# Point mutations in a nanobody against a bacterial anti-sigma factor antagonist

Target, a bacterial anti-sigma factor antagonist: MAVYRRIELTSFSGTSGDVTLVRFVDRKIIDATNIQELGDELFSLVEKEGRKLLVLNFTSVEFLSSAALNKLIILEKKVKAHSGKMRLCQLRPEIYEVFAITRLNQLFDIKGTEGEALTGL

Starting nanobody (VHH): QVQLQESGGGLVQPGGSLRLSCAASGFTSSIYAMSWVRQAPGEGREWVSSISSKGDIIYYADSVKGRFTIARDNVKNTLYLLMDSLKSDDTAVYYCARLPITPDGEISWGQGTQVTVSS

The two are predicted to dock like this:
């Protein structure tokens, strides 16, 4: 089992294959070194481990820097390139605001709750 | 009841300026991000600009950068769009929009104000 420093994983059996639920260790995702590690860990889920169905749960996240947002954009592209699907959920209103004003809420499949995000996977 | 009422539109010559206002009522505007969206005749809606609830984060579409300025006054519950160096391509109905604070929320729209830029 790979050891992750920036994320915590839970696997579920879904209708279309295994679903990986991702939770974040850091409350504030702003430090450049931690963001690079976060990106590397997220990308390895897709590129090295072949995980196609991801649900990112933002319950613990109080702040996202622009660098962290860029990692999420890259991750979405990688997931699509591997014929997968990614959903985001449990975004606090102040975090969701950033997605709305940057129009990233049109790029990502965002659900209110974890249950909603797992529905149909 | 959420209400958004735009005003300030009109007919201007190319190179001219207009200031649009959006009076908001029926909600606490200071917790919502707001946007301007426009729709030209026969076209879909085109996003123009957005401003965060506190006014500290602002984005513009490339087509209006350097010419338009979005602003808000949370005491007066009013959103503004200052439009300079207007072009014929800016001709559209301009809508004020209140963005949702959750993914399952809906955008609230105003009735729109017509801006016409013609020689």
């Amino acid at each position: 089992m790979a050891v992750y420093r920036r994320i915590e994983l839970t696997s579920f059996s879904g209708t279309s294959g295994d679903v990986t639920l991702v939770r974040f260790v850091d409350r504030k995702i702003i430090d450049a070194t931690n963001i690079q590690e976060l990106g590397d860990e997220l990308f390895s889920l897709v590129e090295k481990e072949g995980r196609k169905l991801l649900v990112l749960n933002f319950t613990s996240v109080e702040f996202l820097s622009s660098a962290a947002l860029n990692k999420l954009i890259i991750l979405e592209k990688k997931v699509k390139a591997h014929s997968g699907k990614m959903r985001l959920c449990q975004l606090r209103p102040e975090i969701y605001e950033v997605f709305a004003i940057t129009r990233l809420n049109q790029l990502f499949d965002i659900k209110g709750t974890e249950g909603e995000a797992l529905t149909g996977l | 009841q959420v209400q958004l009422q735009e005003s300030g539109g009109g007919l201007v010559q190319p190179g001219g300026s207009l200031r649009l206002s959006c009076a908001a009522s029926g909600f606490t505007s200071s917790i919502y991000a707001m946007s301007w969206v426009r729709q030209a005749p026969g076209e879909g809606r085109e996003w123009v600009s957005s401003i965060s609830s506190k006014g500290d984060i602002i984005y513009y579409a490339d087509s209006v950068k350097g010419r338009f300025t979005i602003a808000r006054d949370n005491v007066k519950n009013t959103l503004y769009l200052l439009m300079d160096s207007l072009k014929s391509d800016d001709t559209a109905v301009y809508y004020c929009a209140r963005l949702p604070i959750t993914p399952d929320g809906e955008i609230s729209w105003g009735q729109g104000t017509q801006v016409t830029v013609s020689s």

The site centers on a helical stretch of the target that presents Pro93, Tyr96, Glu97, Val98, Ala100, Ile101 and Thr102. It extends to loop residues Arg103, Ile110, Lys111 and Gly112 and to helical Glu116. Numbering is sequential along each chain and follows no antibody scheme.

All structures and outcomes here are computational predictions, with no experiment behind them. Each round makes one mutation in the incumbent, the best nanobody so far, and compares the variant with it.

## 1. Ser53→Thr

Ser53→Thr in CDR2 underperforms in silico. The serine hydrogen-bonds to target Glu97, partly through backbone, whereas the threonine variant cannot be placed reliably. Threonine keeps the hydroxyl, but its extra methyl may disturb the geometry these bonds need.

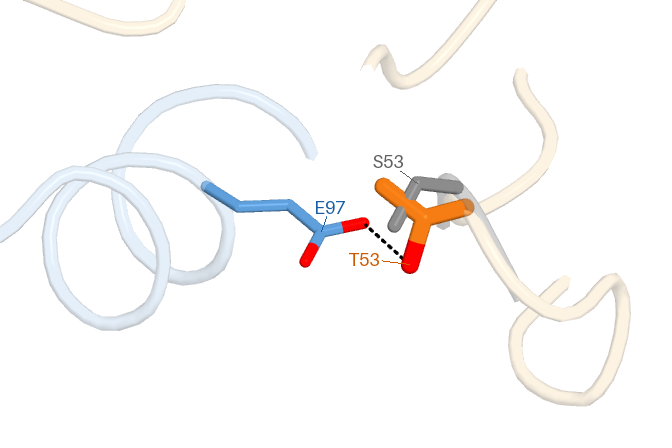
Ser53→Thr beside target Glu97, with the old side chain in gray, the new one in orange and target residues in blue. In every panel, a dashed line is a polar contact in that particular model; the discussion ignores those that don't recur across predictions.

## 2. Leu99→Ala

With Leu99→Ala in CDR3, predicted binding is weaker. Leucine rests against target Ala100 and Ile101, and without it the binding mode is uncertain. Alanine is probably too short to cover this nonpolar patch.

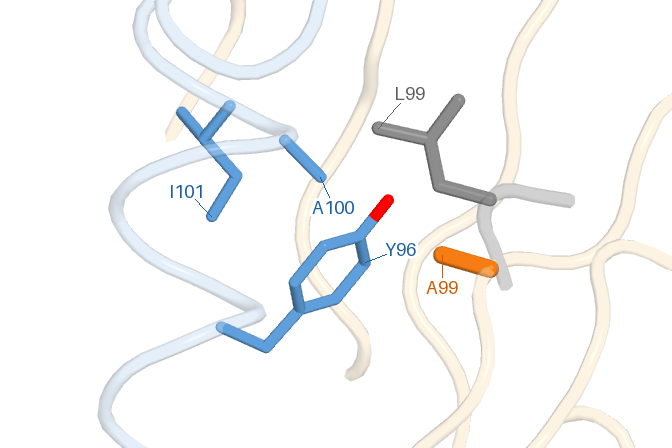
Leu99→Ala with target Tyr96, Ala100 and Ile101.

## 3. Thr102→Phe

Thr102→Phe in the nanobody's CDR3 is a predicted loss. Threonine only grazes target Tyr96, and the variant yields no dependable model. An aromatic neighbor could in principle stack with tyrosine, but the loop may lack room for one here.

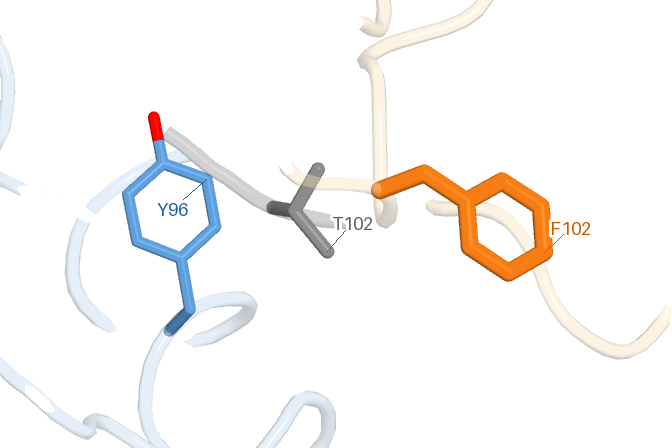
Thr102→Phe laid onto the incumbent's pose near target Tyr96.

## 4. Ile57→Leu

Ile57→Leu in CDR2 outperforms the starting design in silico, and the variant becomes the incumbent. Both isomers lie against target Ile101, so the contacts do not explain the gain. Moving the branch one carbon outward may give a more comfortable fit.

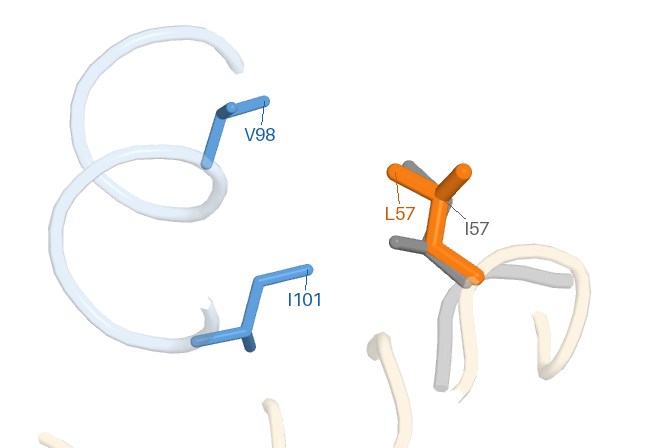
Ile57→Leu with target Val98 and Ile101.

## 5. Pro103→Asn

Pro103→Asn in CDR3 brings a large predicted loss. In the incumbent, proline nestles against target Tyr96, Ile110 and Lys111, while the variant's placement is unresolved. Exchanging a rigid, nonpolar ring for an amide likely costs both packing and loop shape.

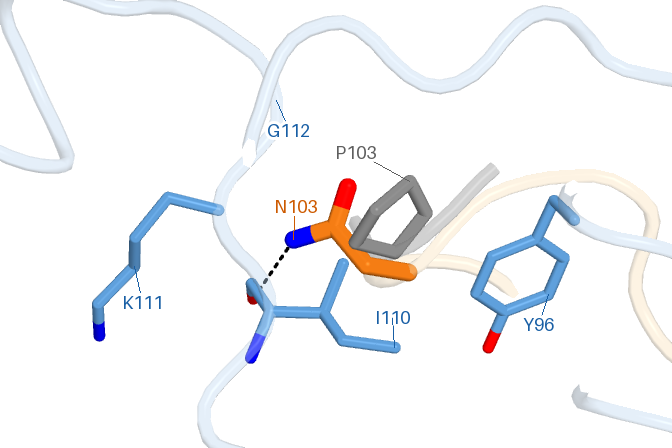
Pro103→Asn with target Tyr96, Ile110, Lys111 and Gly112.

## 6. Ala33→Trp

Ala33→Trp in CDR1 is computed to be strongly unfavorable. The alanine methyl sits against target Glu97, and no trustworthy complex emerges with tryptophan. The indole probably crowds the target helix.

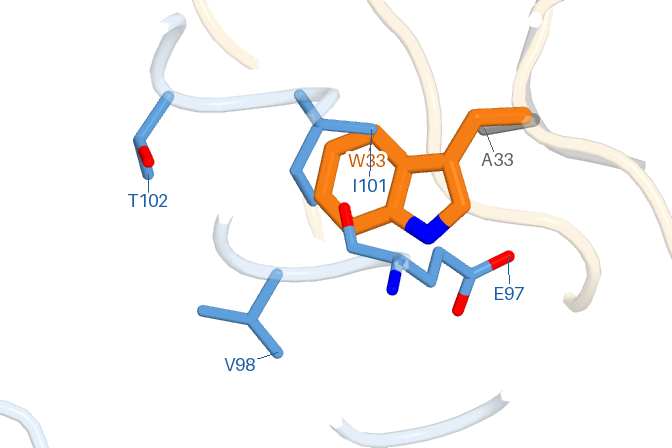
Ala33→Trp laid onto the incumbent's pose, with target Glu97, Val98, Ile101 and Thr102.

## 7. Ile51→Pro

Ile51→Pro in CDR2 makes a far poorer predicted binder. Isoleucine has only marginal contact with target Ile101, yet the variant has no well-defined position on the target. Proline removes a backbone NH and may distort the segment carrying nanobody Ser50 and Ser53.

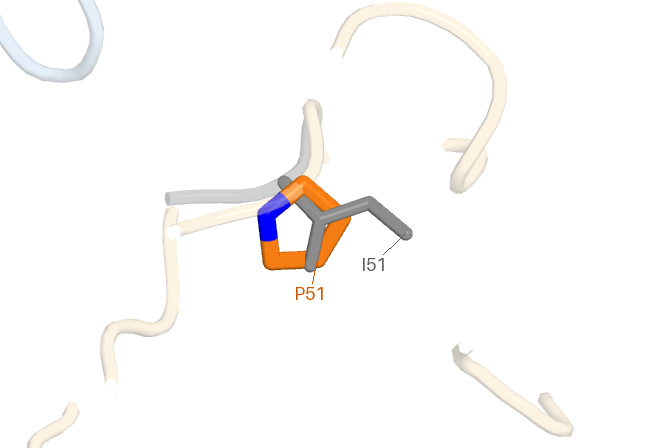
Ile51→Pro laid onto the incumbent's pose, with no target residue close enough to draw.

## 8. Ile101→Lys

Ile101→Lys in the nanobody's CDR3 is a predicted gain and is carried forward with Leu57. Old and new side chains alike just brush target Pro93 and Tyr96, leaving the cause open. A charged tip may suit this peripheral position better than a hydrocarbon does.

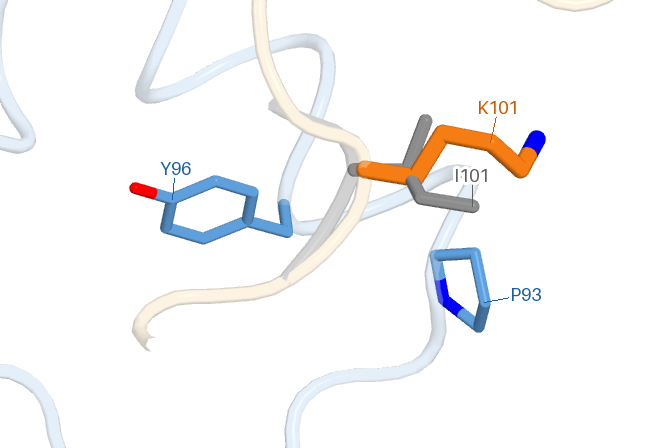
Ile101→Lys with target Pro93 and Tyr96.

## 9. Ser50→Met

Predicted binding is much weaker after Ser50→Met in CDR2. The small serine fits against target Ile101, but the methionine variant cannot be positioned with confidence. The longer side chain likely competes for space that the target occupies.

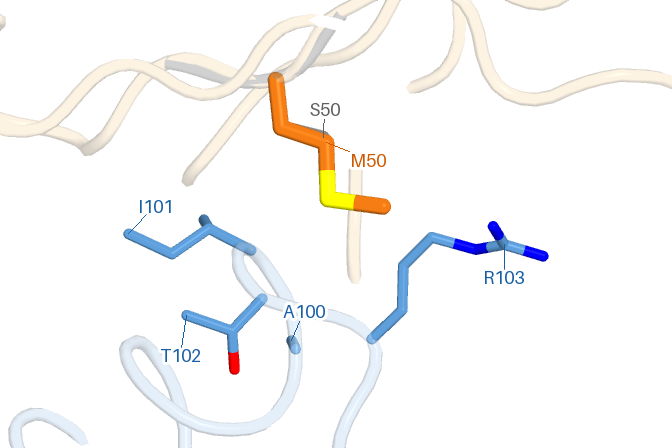
Ser50→Met laid onto the incumbent's pose, with target Ala100, Ile101, Thr102 and Arg103.

## 10. Lys101→Met

Lys101→Met in CDR3 underperforms by a wide margin in silico, so lysine stays. Methionine keeps the same light touch on target Pro93 and Tyr96, which offers no explanation. Since both isoleucine and methionine trail lysine, charge or polarity may matter more here than a long, flexible chain.

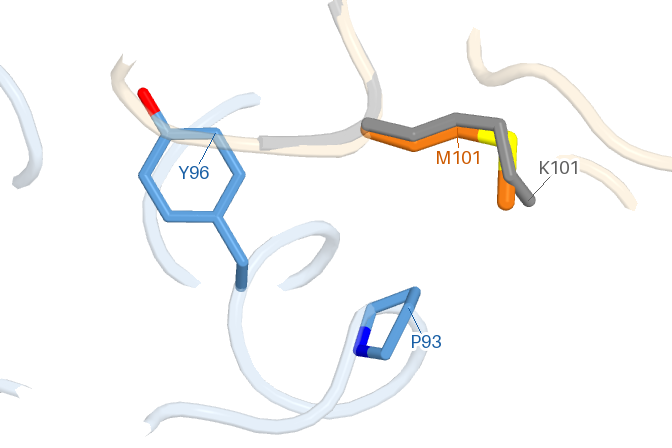
Lys101→Met with target Pro93 and Tyr96.

## 11. Pro100→Met

Pro100→Met in CDR3 causes a large predicted loss. Proline scarcely reaches target Tyr96, and the variant's interface is uncertain. The ring may serve mainly to hold the loop so that nanobody Leu99 and Pro103 meet the target.

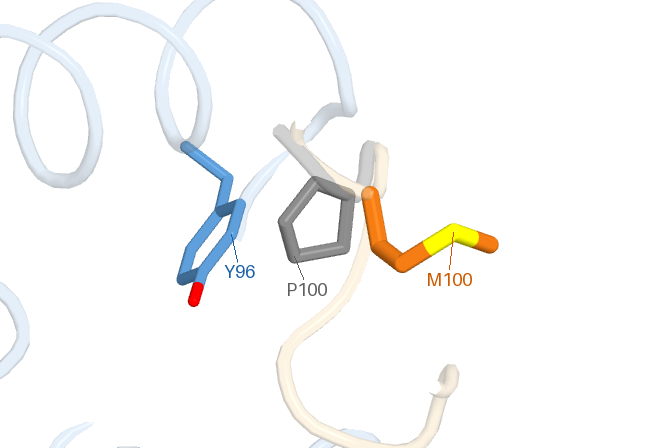
Pro100→Met near target Tyr96.

## 12. Pro103→Gln

Pro103→Gln in CDR3 gives a much poorer predicted binder. Glutamine still lies against target Tyr96, Ile110 and Lys111, as proline does, so lost partners cannot account for the result. Proline's compact shape or backbone restraint may be what counts.

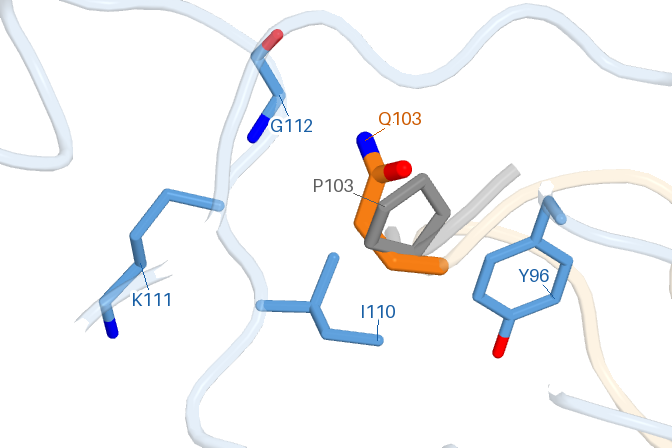
Pro103→Gln with target Tyr96, Ile110, Lys111 and Gly112.

## 13. Ala33→His

With Ala33→His in CDR1, predicted binding is far weaker. Alanine's contact with target Glu97 gives way to an unreliable model. Histidine can pair with a carboxylate, but this result and that for tryptophan together suggest a limit on size.

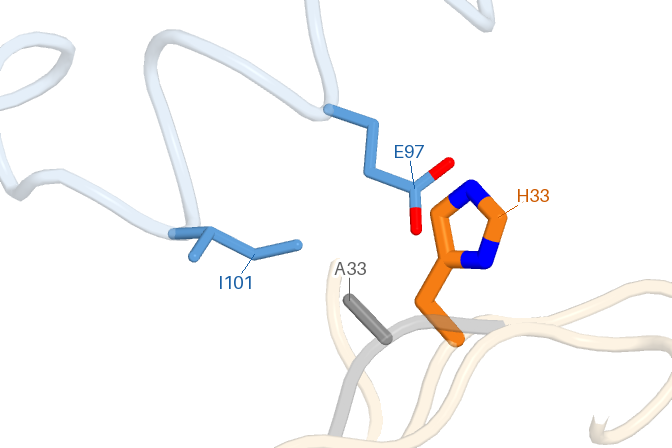
Ala33→His with target Glu97 and Ile101.

## 14. Tyr59→Phe

Tyr59→Phe in CDR2 leaves predicted binding about unchanged, and the incumbent keeps tyrosine. Either ring rests on target Ile101 and Thr102. The hydroxyl therefore appears to contribute little.

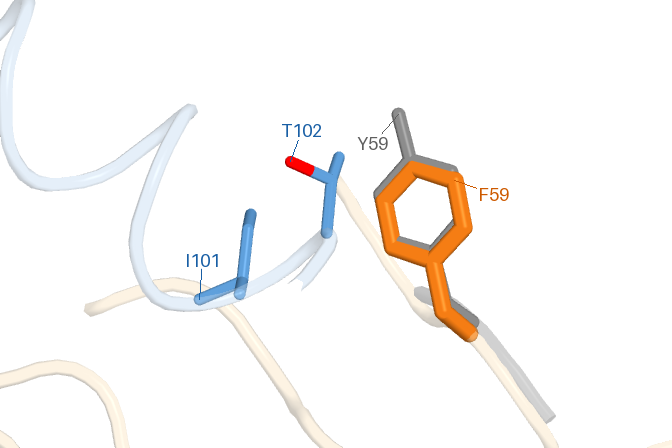
Tyr59→Phe with target Ile101 and Thr102.

## 15. Pro103→Val

Pro103→Val in CDR3 is computed to be highly unfavorable. Proline's fit against target Tyr96, Ile110 and Lys111 is replaced by no clear binding mode. Valine is nonpolar and similar in size, so its loss, alongside those of asparagine and glutamine, suggests a need for the ring itself.

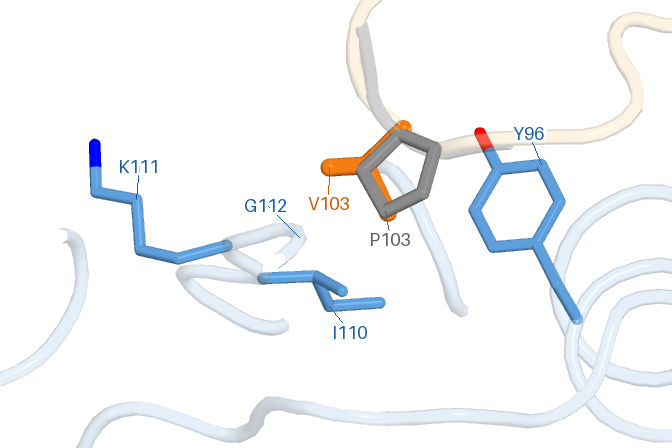
Pro103→Val with target Tyr96, Ile110, Lys111 and Gly112.

## 16. Ser29→Phe

Ser29→Phe in CDR1 makes a better predicted binder and is retained. Neither residue touches the target consistently, so direct contacts do not explain the gain. Phenylalanine might steady CDR1 by packing within the nanobody.

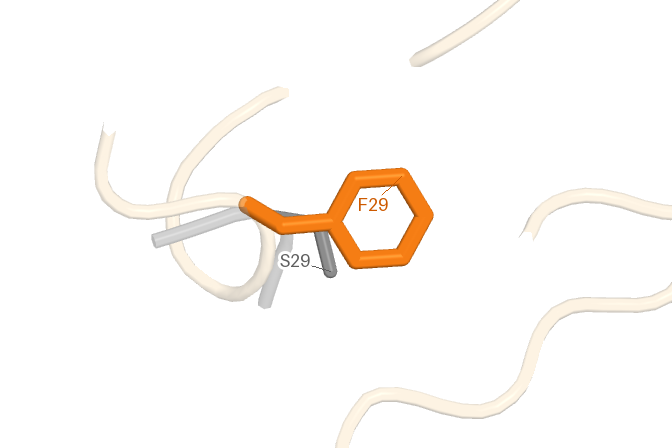
Ser29→Phe, with no target residue close enough to draw.

## The best design and what the target favors

The best design overall carries Ser29→Phe, Ile57→Leu and Ile101→Lys: QVQLQESGGGLVQPGGSLRLSCAASGFTFSIYAMSWVRQAPGEGREWVSSISSKGDLIYYADSVKGRFTIARDNVKNTLYLLMDSLKSDDTAVYYCARLPKTPDGEISWGQGTQVTVSS

It far outperforms the starting nanobody in silico, and its interface is modelled with confidence. The model also places nanobody Asp104 near target Glu116, a possible repulsion that no round tests.

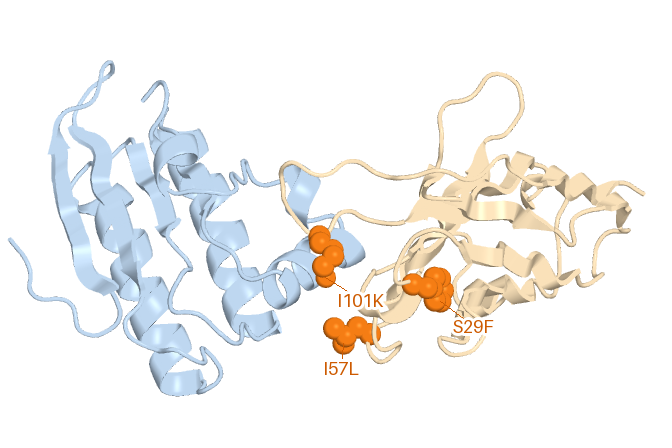
The final complex, with the target in pale blue, the nanobody in pale orange and side chains that differ from the start as orange spheres.

The predictions favor a close, largely nonpolar fit around target Ile101, supplied by nanobody Ser50, Leu57, Tyr59 and Leu99. They prefer a small residue at 50, leucine over isoleucine at 57 and leucine over alanine at 99, and accept tyrosine or phenylalanine at 59. Target Glu97 is best met by the nanobody's small Ala33 and hydrogen-bonding Ser53. Nanobody Pro103 covers target Tyr96 and the Ile110 to Gly112 loop, while framework Trp47, which is never varied, lies against target Arg103.

Away from the main contacts, the predictions favor lysine over nonpolar residues at nanobody position 101 and phenylalanine over serine at 29, for uncertain reasons. In the nanobody, they disfavor bulk at 33, 50 or 102, threonine at 53, proline at 51 and every tested replacement of Pro100 or Pro103.